Designing a minibinder against an SMI1/KNR4 family protein

Our target is an SMI1/KNR4 family protein from Thermoactinomyces, or possibly just one domain of it.

Here is its sequence: MIEFRILEETEKPADDELAEVEEHCEIKLPPDFVRFYSQYDMPENLEGEIYIKAKGYPYPLQLDGFYLPDQMIEEYDVRLDEDESIQSKGKLIPFAFDSSINQYCFFYPANNENDPIIVWVDSNHAAQDLFRENKFNPEAVVVVRKTFKQFLEDLYI

The site spans strands and loops, with helices contributing too. It offers aromatic side chains such as Tyr51, Tyr57 and Tyr59, acids such as Asp64, Glu75 and Glu82, and mostly polar stretches from Asp98 to Gln103 and from Ser123 to Ala126.

We start from this 77-residue minibinder: SKRRFRLREETPITDPETGQPVTLRIYFNERVHQSLALLDIDGELYKVPLGDVPVVLAGRVGEVPLRPFTNREQLER

Backbone model:
């Protein structure tokens, strides 16, 4: 598990930044993500070679940085604008990205605002291509971990 | 090597709105098995979604959503 820098008091985020994400997207972010965001540096550029392996992808996935809360909202809106029908399958809330700007997302199944899984979404696929019927298109979406805590714990250099 | 993205294609094009030359570069990262399309506009790099590469090659850069790319040190060139 890699270590993240603990934030100085002057660097701590405002209390309401993530609440706006929750209100806009109509979901509840994982409590461990909220706690981690409030206490640790989650920079937009990690400046390194940080990886995680996932069963559905034969190569390491790379982590390059974390979105700021307003960017999480913006990225959520961009995908919804591409294909509004994606909401009937569930919600994808982007929270991080790799060097190719593929996205790590919290995925909430339809009618579930809680306990998302972590998926990786290939940015080369349009929103219409992410699902085939009611299942992920495995060429576009890779399930990475069941929780944010597991995601963090399994990051390696 | 720290230079994970290896250059595969390079195409100069003219930005129709500014008349300035811009360069489209296609990279491949063998470690993660992923392609990356970058547009170099006056020294600044932007990611182009691969599905929009034909639009860029046709010179219609202003129709493509461009996102900043900051991992310059990972590029072969």
């Amino acid at each position: 598990m890699i270590e993240f820098r603990i934030l100085e008091e002057t660097e701590k985020p405002a209390d309401d930044e993530l609440a706006e994400v929750e209100e806009h997207c109509e979901i509840k972010l994982p409590p461990d993500f909220v706690r981690f965001y409030s206490q640790y540096d989650m920079p937009e550029n990690l400046e390194g070679e940080i990886y995680i392996k996932a069963k559905g992808y034969p190569y390491p996935l790379q982590l390059d940085g974390f979105y700021l809360p307003d960017q999480m909202i913006e990225e959520y809106d961009v995908r919804l604008d591409e294909d509004e029908s994606i909401q009937s399958k569930g919600k994808l809330i982007p929270f991080a990205f790799d060097s190719s700007i593929n996205q790590y997302c919290f995925f909430y199944p339809a009618n579930n605002e809680n306990d998302p899984i972590i998926v990786w979404v290939d940015s080369n696929h349009a929103a219409q291509d992410l699902f085939r019927e009611n299942k992920f298109n495995p060429e576009a979406v890779v399930v990475v971990r069941k929780t944010f805590k597991q995601f963090l714990e399994d990051l390696y250099i | 090597s720290k230079r994970r993205f290896r250059l595969r294609e390079e195409t100069p094009i003219t930005d129709p709105e500014t008349g300035q030359p811009v360069t489209l570069r296609i990279y491949f990262n063998e470690r993660v098995h992923q392609s990356l399309a970058l547009l170099d506009i006056d020294g600044e790099l932007y990611k182009v979604p691969l599905g929009d590469v034909p639009v860029v090659l046709a010179g219609r850069v202003g129709e493509v959503p461009l996102r900043p790319f900051t991992n310059r040190e990972q590029l072969e060139r």

Every structure and outcome here is a model's prediction, and none has been checked by experiment. Each round edits the binder and compares it with the best design so far, which we will call the reference. At the outset that is the starting design, which the model cannot place on the target with any confidence.

We begin with Arg31Lys + Arg67Gly, which is predicted to leave binding about the same. Both positions lie in binder loops. One edit keeps a positive charge on a shorter side chain, and the other removes the side chain altogether. The binder's placement stays uncertain, so we have no contacts to interpret, and we keep the starting design.

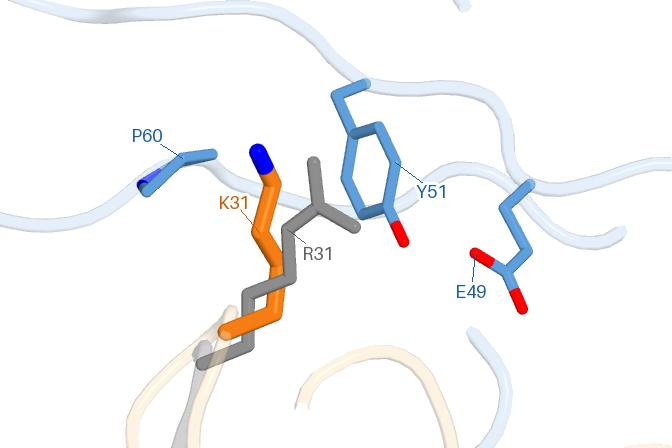
Arg31Lys near target Glu49, Tyr51 and Pro60, with the old side chain in gray, the new one in orange and target residues in blue. The close-ups each come from a single predicted structure, whose polar contacts are dashed; the description keeps to bonds found in a majority of the models.

In round two, the modelled interface for Val32Arg + Leu36His is likely worse than that of the reference. Hydrophobic side chains, one in a loop and one in the binder's third strand, give way to polar ones. Losing that nonpolar surface could matter, but neither design docks reliably, and we cannot separate the two edits.

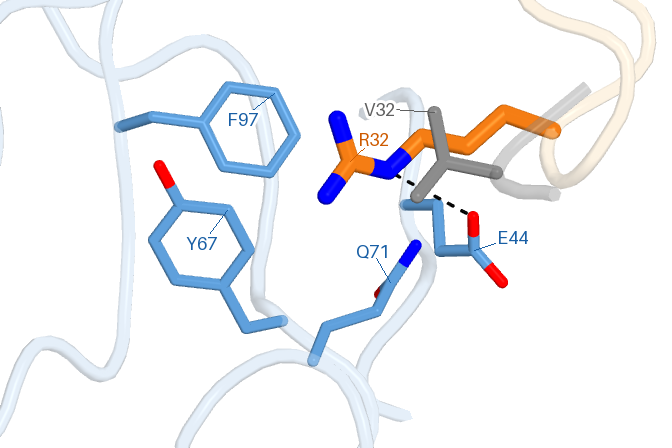
Val32Arg with target Glu44, Tyr67, Gln71 and Phe97, the old binder superposed on the new pose.

Next, Glu30Ile + Gln34Ile likely makes a looser binder, according to the prediction. This is the opposite chemistry, with polar residues in the same loop and strand becoming hydrophobic. The extra nonpolar surface does not settle the binder onto the target, and we drop the pair.

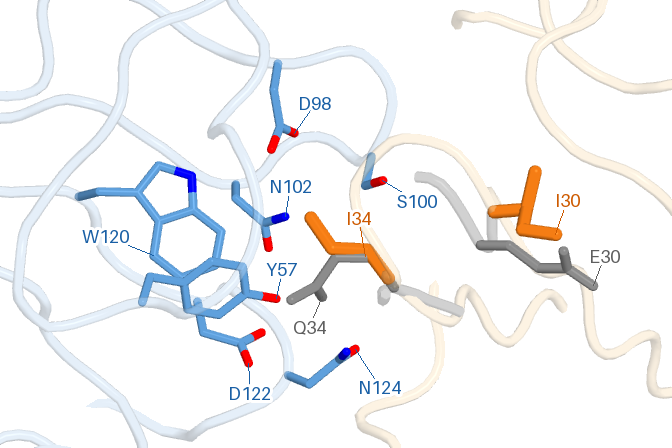
Glu30Ile + Gln34Ile with target Tyr57, Ser100, Asn102 and Trp120 among the residues shown.

Round four, Lys47Leu + Arg67Gly, is predicted to weaken binding. It removes positive charge from the fourth strand and from a loop. Since the target is rich in acids, that is a plausible cost, though there is still no trustworthy pose to check it against.

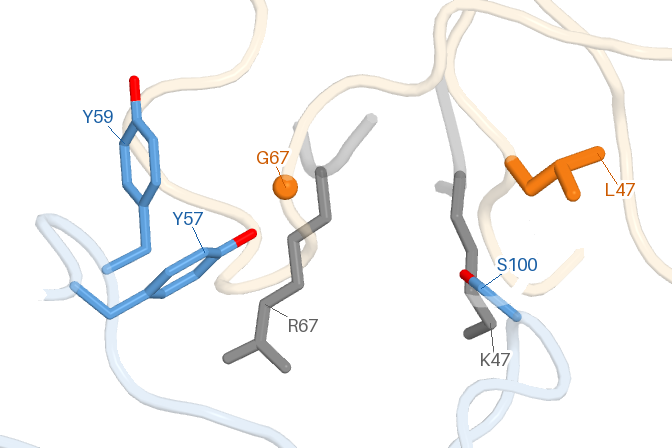
Lys47Leu + Arg67Gly with target Tyr57, Tyr59 and Ser100, the old binder superposed on the new pose.

For Lys47Asp, the computed interface is likely worse than the reference's. Here a single edit shortens the side chain and reverses its charge. The docking remains unresolved, but we can at least say that this strand position does better with lysine than with aspartate.

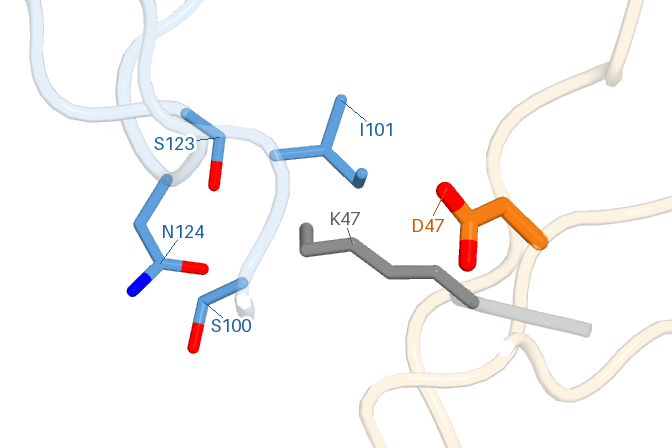
Lys47Asp beside target Ser100, Ile101, Ser123 and Asn124.

Val32Ser, in round six, is expected to give a looser binder. A branched hydrophobic loop residue becomes small and polar. Both polar replacements at position 32 have now appeared in poorer designs, which suggests that valine's nonpolar bulk is useful, although we have no dependable contacts to show how.

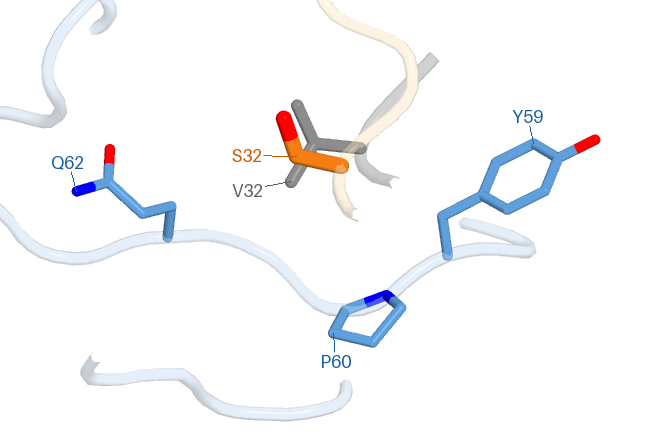
Val32Ser beside target Tyr59, Pro60 and Gln62.

With Ser35Pro, predicted binding is essentially no different. Proline restricts the backbone and removes an amide hydrogen, which is often costly in a strand like this one. A binder that has yet to find a clear pose may simply have little to lose. The starting design remains our reference.

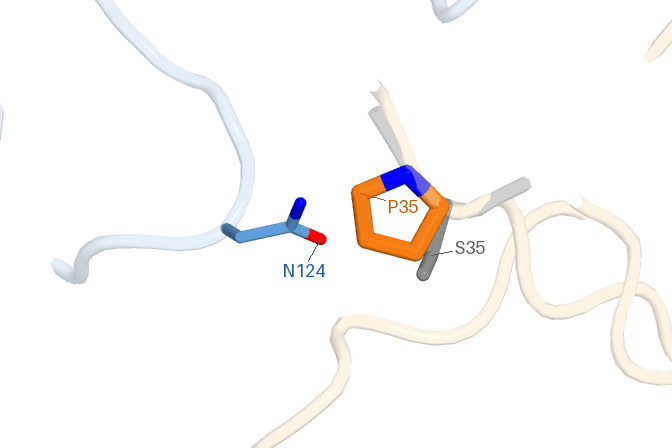
Ser35Pro beside target Asn124.

In round eight, the modelled interface for Ser35Trp + Asn71Ser is likely better than that of the reference. For the first time, the binder takes up a pose we can read. Trp35, in the third strand, only grazes target Ser100 and Asn124, while Ser71, in a loop, hydrogen-bonds to target Asp64.

A small hydroxyl is a good partner for a carboxylate, and a large aromatic residue may help by supporting the binder's own sheet. Those are inferences, however, and because the edits arrive together, neither can claim the credit. We carry both forward in the new reference.

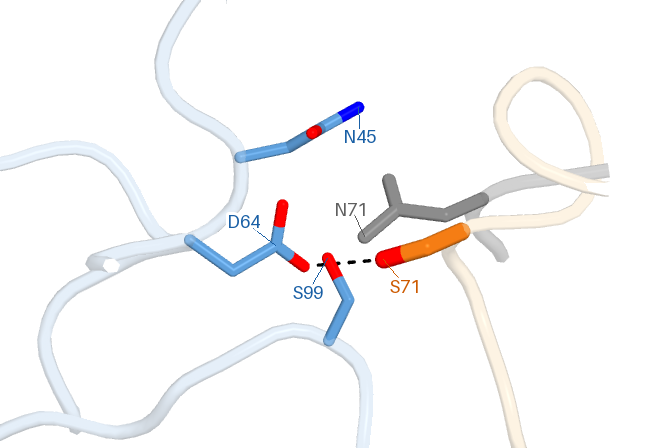
Asn71Ser with target Asn45, Asp64 and Ser99.

Now Arg31Lys, on its own, is predicted to make a tighter binder. The loop residue rests against target Tyr51 both before and after, so the contacts do not explain the gain. Perhaps lysine's slimmer chain fits the ring more comfortably. The same edit appeared in round one without benefit, but there it had a companion edit and a poorly placed binder. This time Lys31 joins the reference.

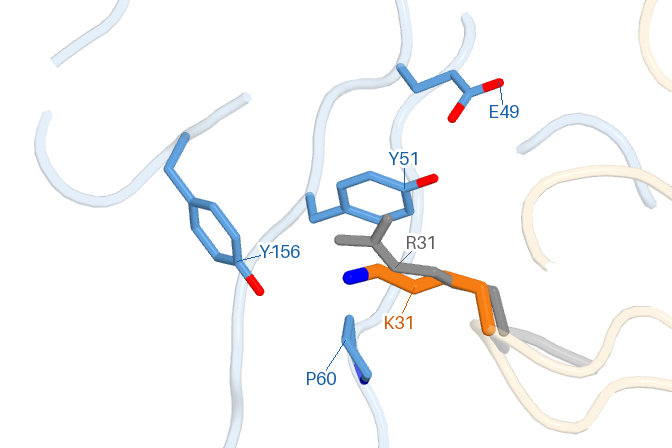
Arg31Lys with target Glu49, Tyr51, Pro60 and Tyr156.

Round ten, Gln74Arg, leaves predicted binding about where it was. The glutamine in this loop only brushes target Gln62, Asp64 and Ser99. Arginine forms a salt bridge with Asp64, hydrogen-bonds to the backbone of target Gly48 and lies against Ser99. Elsewhere, though, binder Gln34 loses its contact with target Trp120. The gains and the loss may cancel, and a new salt bridge evidently does not guarantee a better design. We keep Gln74.

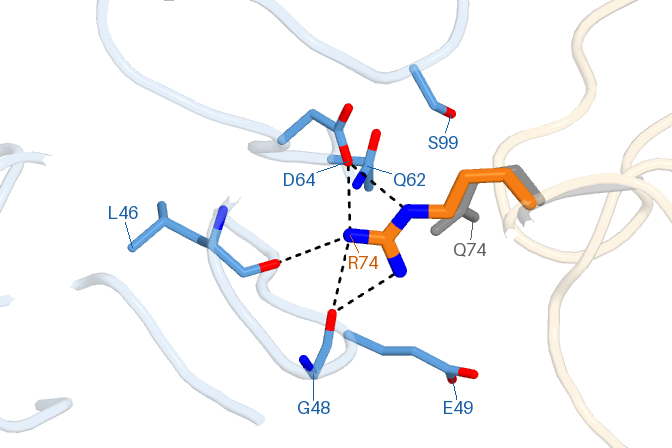
Gln74Arg with target Gly48, Gln62, Asp64 and Ser99 among the residues shown.

For Leu36Arg, the computed interface is likely far worse than the reference's. Leu36 sits in the third strand, nestled against target Ser100, and with arginine there the model can no longer place the binder reliably. A long, charged side chain probably cannot be accommodated where a compact hydrophobic one meets this target loop, however acidic the target is overall.

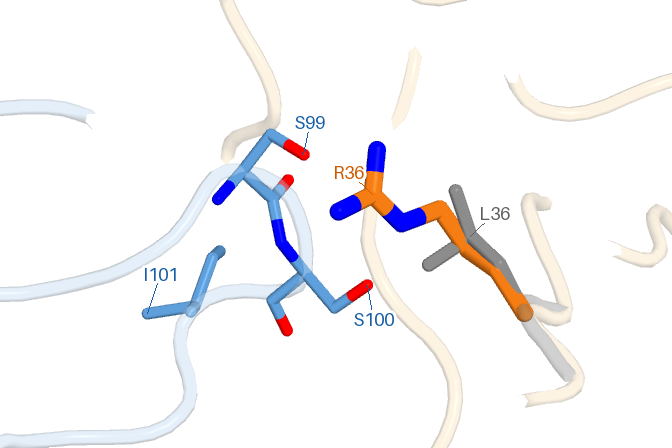
Leu36Arg with target Ser99, Ser100 and Ile101, the variant superposed on the earlier design's pose.

Lys47Arg, in round twelve, is expected to make the binder looser. Lys47 hydrogen-bonds to the backbone of target Ser100 and to Ser123, and it lies against Ser100 and Ile101. Arginine keeps the hydrogen bonds and the Ile101 contact, but no longer rests on Ser100. Binder Leu36 also loses Ser100, and binder His33 loses its backbone hydrogen bond to target Tyr57. The charge is unchanged, so the likely trouble is the bulkier tip nudging the binder out of position.

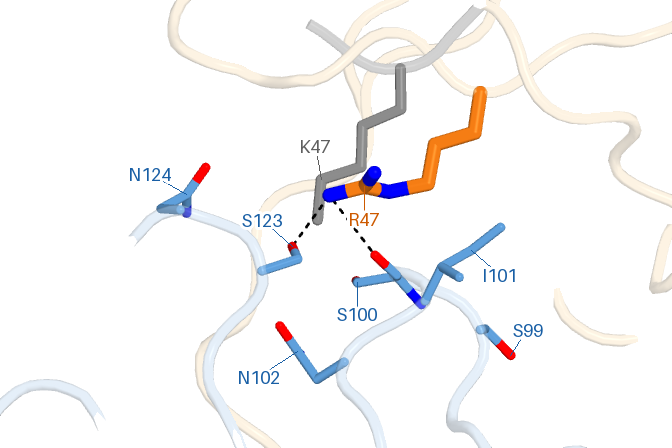
Lys47Arg with target Ser100, Ile101 and Ser123 among the residues shown.

Then comes Pro49Leu, which is predicted to make binding no different. This proline, in the loop after the fourth strand, makes only glancing contact with target Asn124. Leucine sits against it more fully, but a hydrocarbon side chain may gain little from covering a polar amide. The reference keeps its proline.

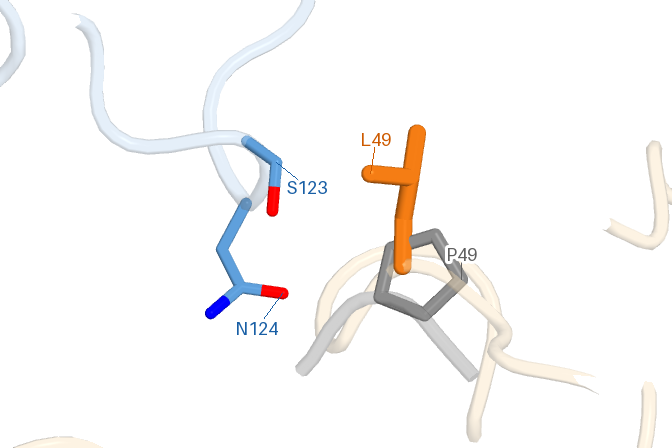
Pro49Leu beside target Ser123 and Asn124.

In round fourteen, the modelled interface for Lys47Gln is likely much worse than that of the reference. Glutamine can donate hydrogen bonds, but it is shorter than lysine and uncharged, and the binder loses its well-defined pose. Together with the arginine result, this suggests that bridging target Ser100 and Ser123 depends on lysine's particular combination of reach, charge and a small tip.

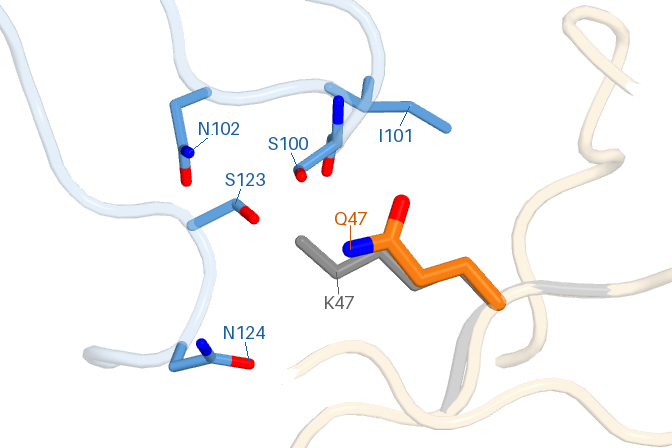
Lys47Gln with target Ser100, Ile101 and Ser123 among the residues shown, the variant superposed on the earlier design's pose.

His33Ile is predicted to make a far looser binder. His33, in the third strand, makes a backbone hydrogen bond to target Tyr57 and lays its side chain against Tyr59. With isoleucine, the docking becomes uncertain again. Isoleucine could in principle make the same backbone bond, so the side chain is the natural suspect: a flat ring probably suits the tyrosine better than a branched aliphatic group does.

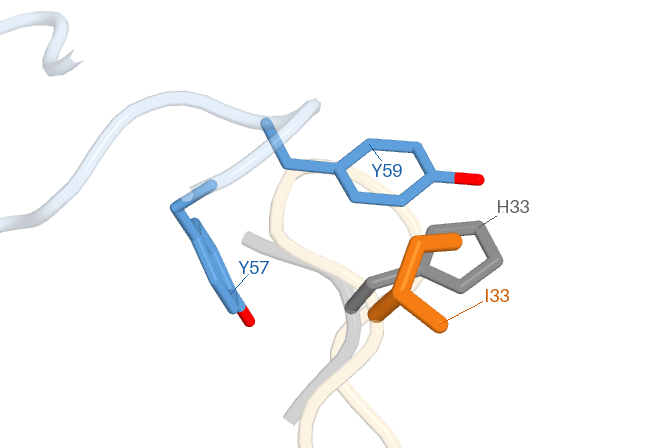
His33Ile with target Tyr57 and Tyr59, the variant superposed on the earlier design's pose.

Round sixteen, Glu73Ile, is computed to weaken binding. In the reference, this loop glutamate sits close to target Asp64, one negative charge near another. Isoleucine removes that repulsion and settles against target Ser99, but binder Val32 and His33 both lose their backbone hydrogen bonds to target Tyr57. It appears that the local repair shifts the binder and costs more elsewhere than it gains here. Glu73 stays.

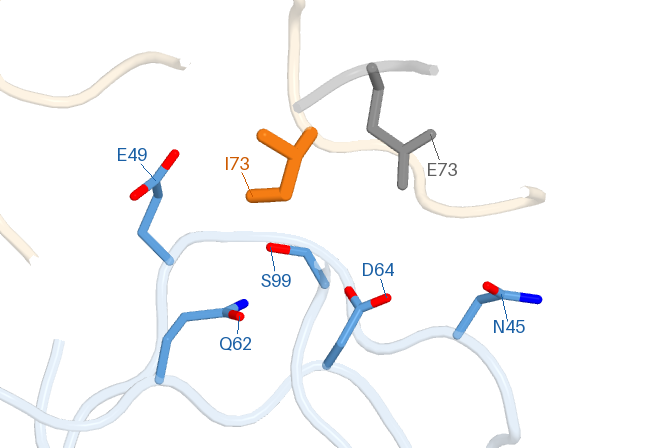
Glu73Ile with target Asp64 and Ser99 among the residues shown.

For Pro49Arg, the modelled interface is likely far better than the reference's. Where proline just skimmed target Asn124, arginine forms a salt bridge with Glu82, hydrogen-bonds to the backbone of Ser123, and lies along Asn124 and Ala126. Binder Lys47 gives up its snug contact with Ser100, which is apparently affordable.

Compare this with leucine, which also removed the proline and covered Asn124, yet changed little. The benefit probably comes from arginine's reach and its charged, hydrogen-bonding tip, which can engage both the target's loop and the helix carrying Glu82. Arg49 goes into the reference.

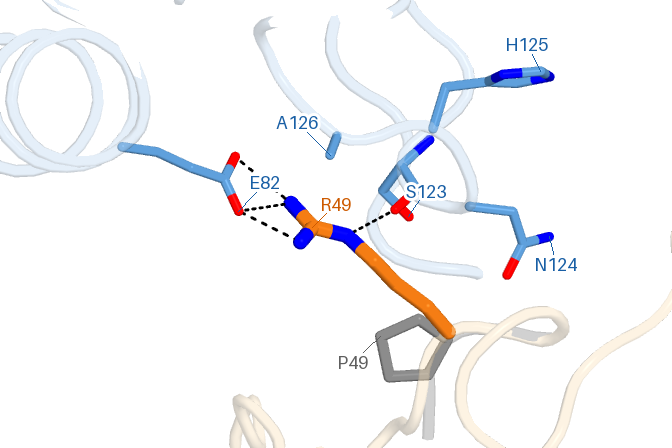
Pro49Arg with target Glu82, Ser123, Asn124, His125 and Ala126.

In round eighteen, Leu36Gln + Arg67Ser is expected to give a much looser binder. The binder adopts a different pose, with Gln36 against target Ser99, whereas Leu36 met Ser100. In its loop, Arg67 had formed a salt bridge with target Glu75 and leaned on Ile101, while serine holds no steady contact. Either loss could be responsible, although the result fits the earlier signs that position 36 dislikes polar replacements. We keep neither edit.

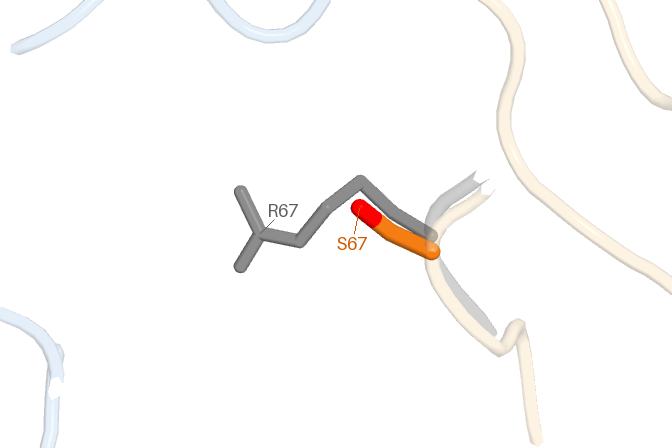
Arg67Ser, with the old binder superposed on the new pose and no target residue near enough to draw.

Lys31Arg + Lys47Ala is predicted to make binding much weaker. Position 31 still rests on target Tyr51. Ala47 still touches target Ile101, but cannot make lysine's hydrogen bonds to Ser100 and Ser123. Binder Trp35 gains a backbone hydrogen bond to Ser100, while Arg49 slips off target Asn124 and Ala126, and binder Leu50 loses its backbone hydrogen bond to Asn124.

We might infer that Lys47 helps hold its neighbours against that target loop. But the pair also undoes the helpful edit at position 31, so we cannot divide the blame, and the reference stands.

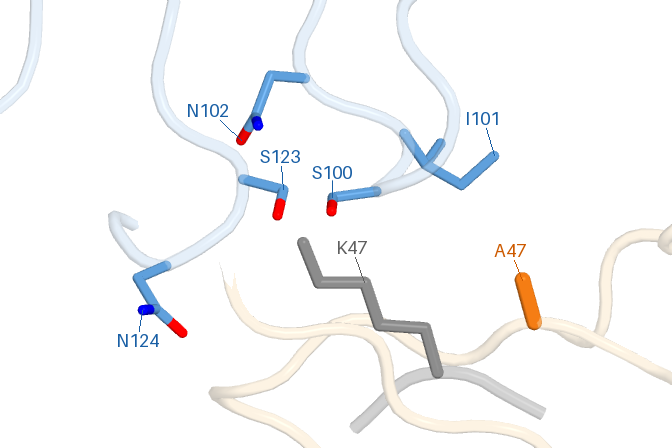
Lys47Ala with target Ser100, Ile101, Asn102, Ser123 and Asn124.

That leaves the design from round seventeen as the best overall, carrying Arg31Lys + Ser35Trp + Pro49Arg + Asn71Ser. It is predicted to bind far better than the starting design, and its interface is modelled with confidence.

Here is the final sequence: SKRRFRLREETPITDPETGQPVTLRIYFNEKVHQWLALLDIDGELYKVRLGDVPVVLAGRVGEVPLRPFTSREQLER

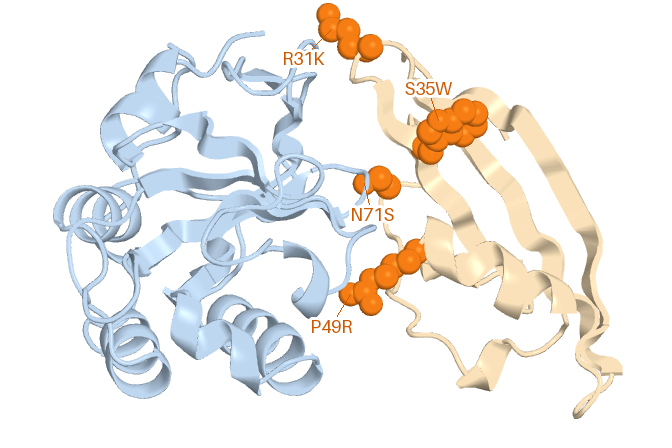
The whole final complex, with the target in pale blue, the binder in pale orange and the side chains that differ from the start as orange spheres.

So what does this target want from a binder? At its tyrosine patch, the predictions favor lysine at binder position 31 and valine at 32 against Tyr51, with histidine at 33 against Tyr59. The backbones of residues 32 and 33 hydrogen-bond to Tyr57, and designs that lose this pairing fare worse.

Around target Ser100 and Ile101, the predictions favor a compact hydrophobic leucine at 36 and, quite specifically, lysine at 47, reaching across to Ser123. Binder Gln34 adds hydrogen bonds to target Ser100 and Asn102, and binder Phe5 and Phe69 cover Ser99 and Ile101 respectively, though none of these is tested alone.

Toward the target's acids, the predictions favor well-placed positive or hydrogen-bonding groups. The clearest case is arginine at 49, which reaches Glu82 while neighbouring Leu50 holds Asn124. Binder Arg67 pairs with Glu75, Arg4 with Glu49, and Ser71 with Asp64, the serine having helped only as part of a pair with Trp35.

The predictions advise against polar replacements at 32 and 36, a branched aliphatic residue at 33, and even a conservative change at 47. They also give little reason to add charge or hydrophobic contact for its own sake. A new contact is favored when the rest of the binder stays seated on target Tyr57 and on the loops around Ser100 and Asn124.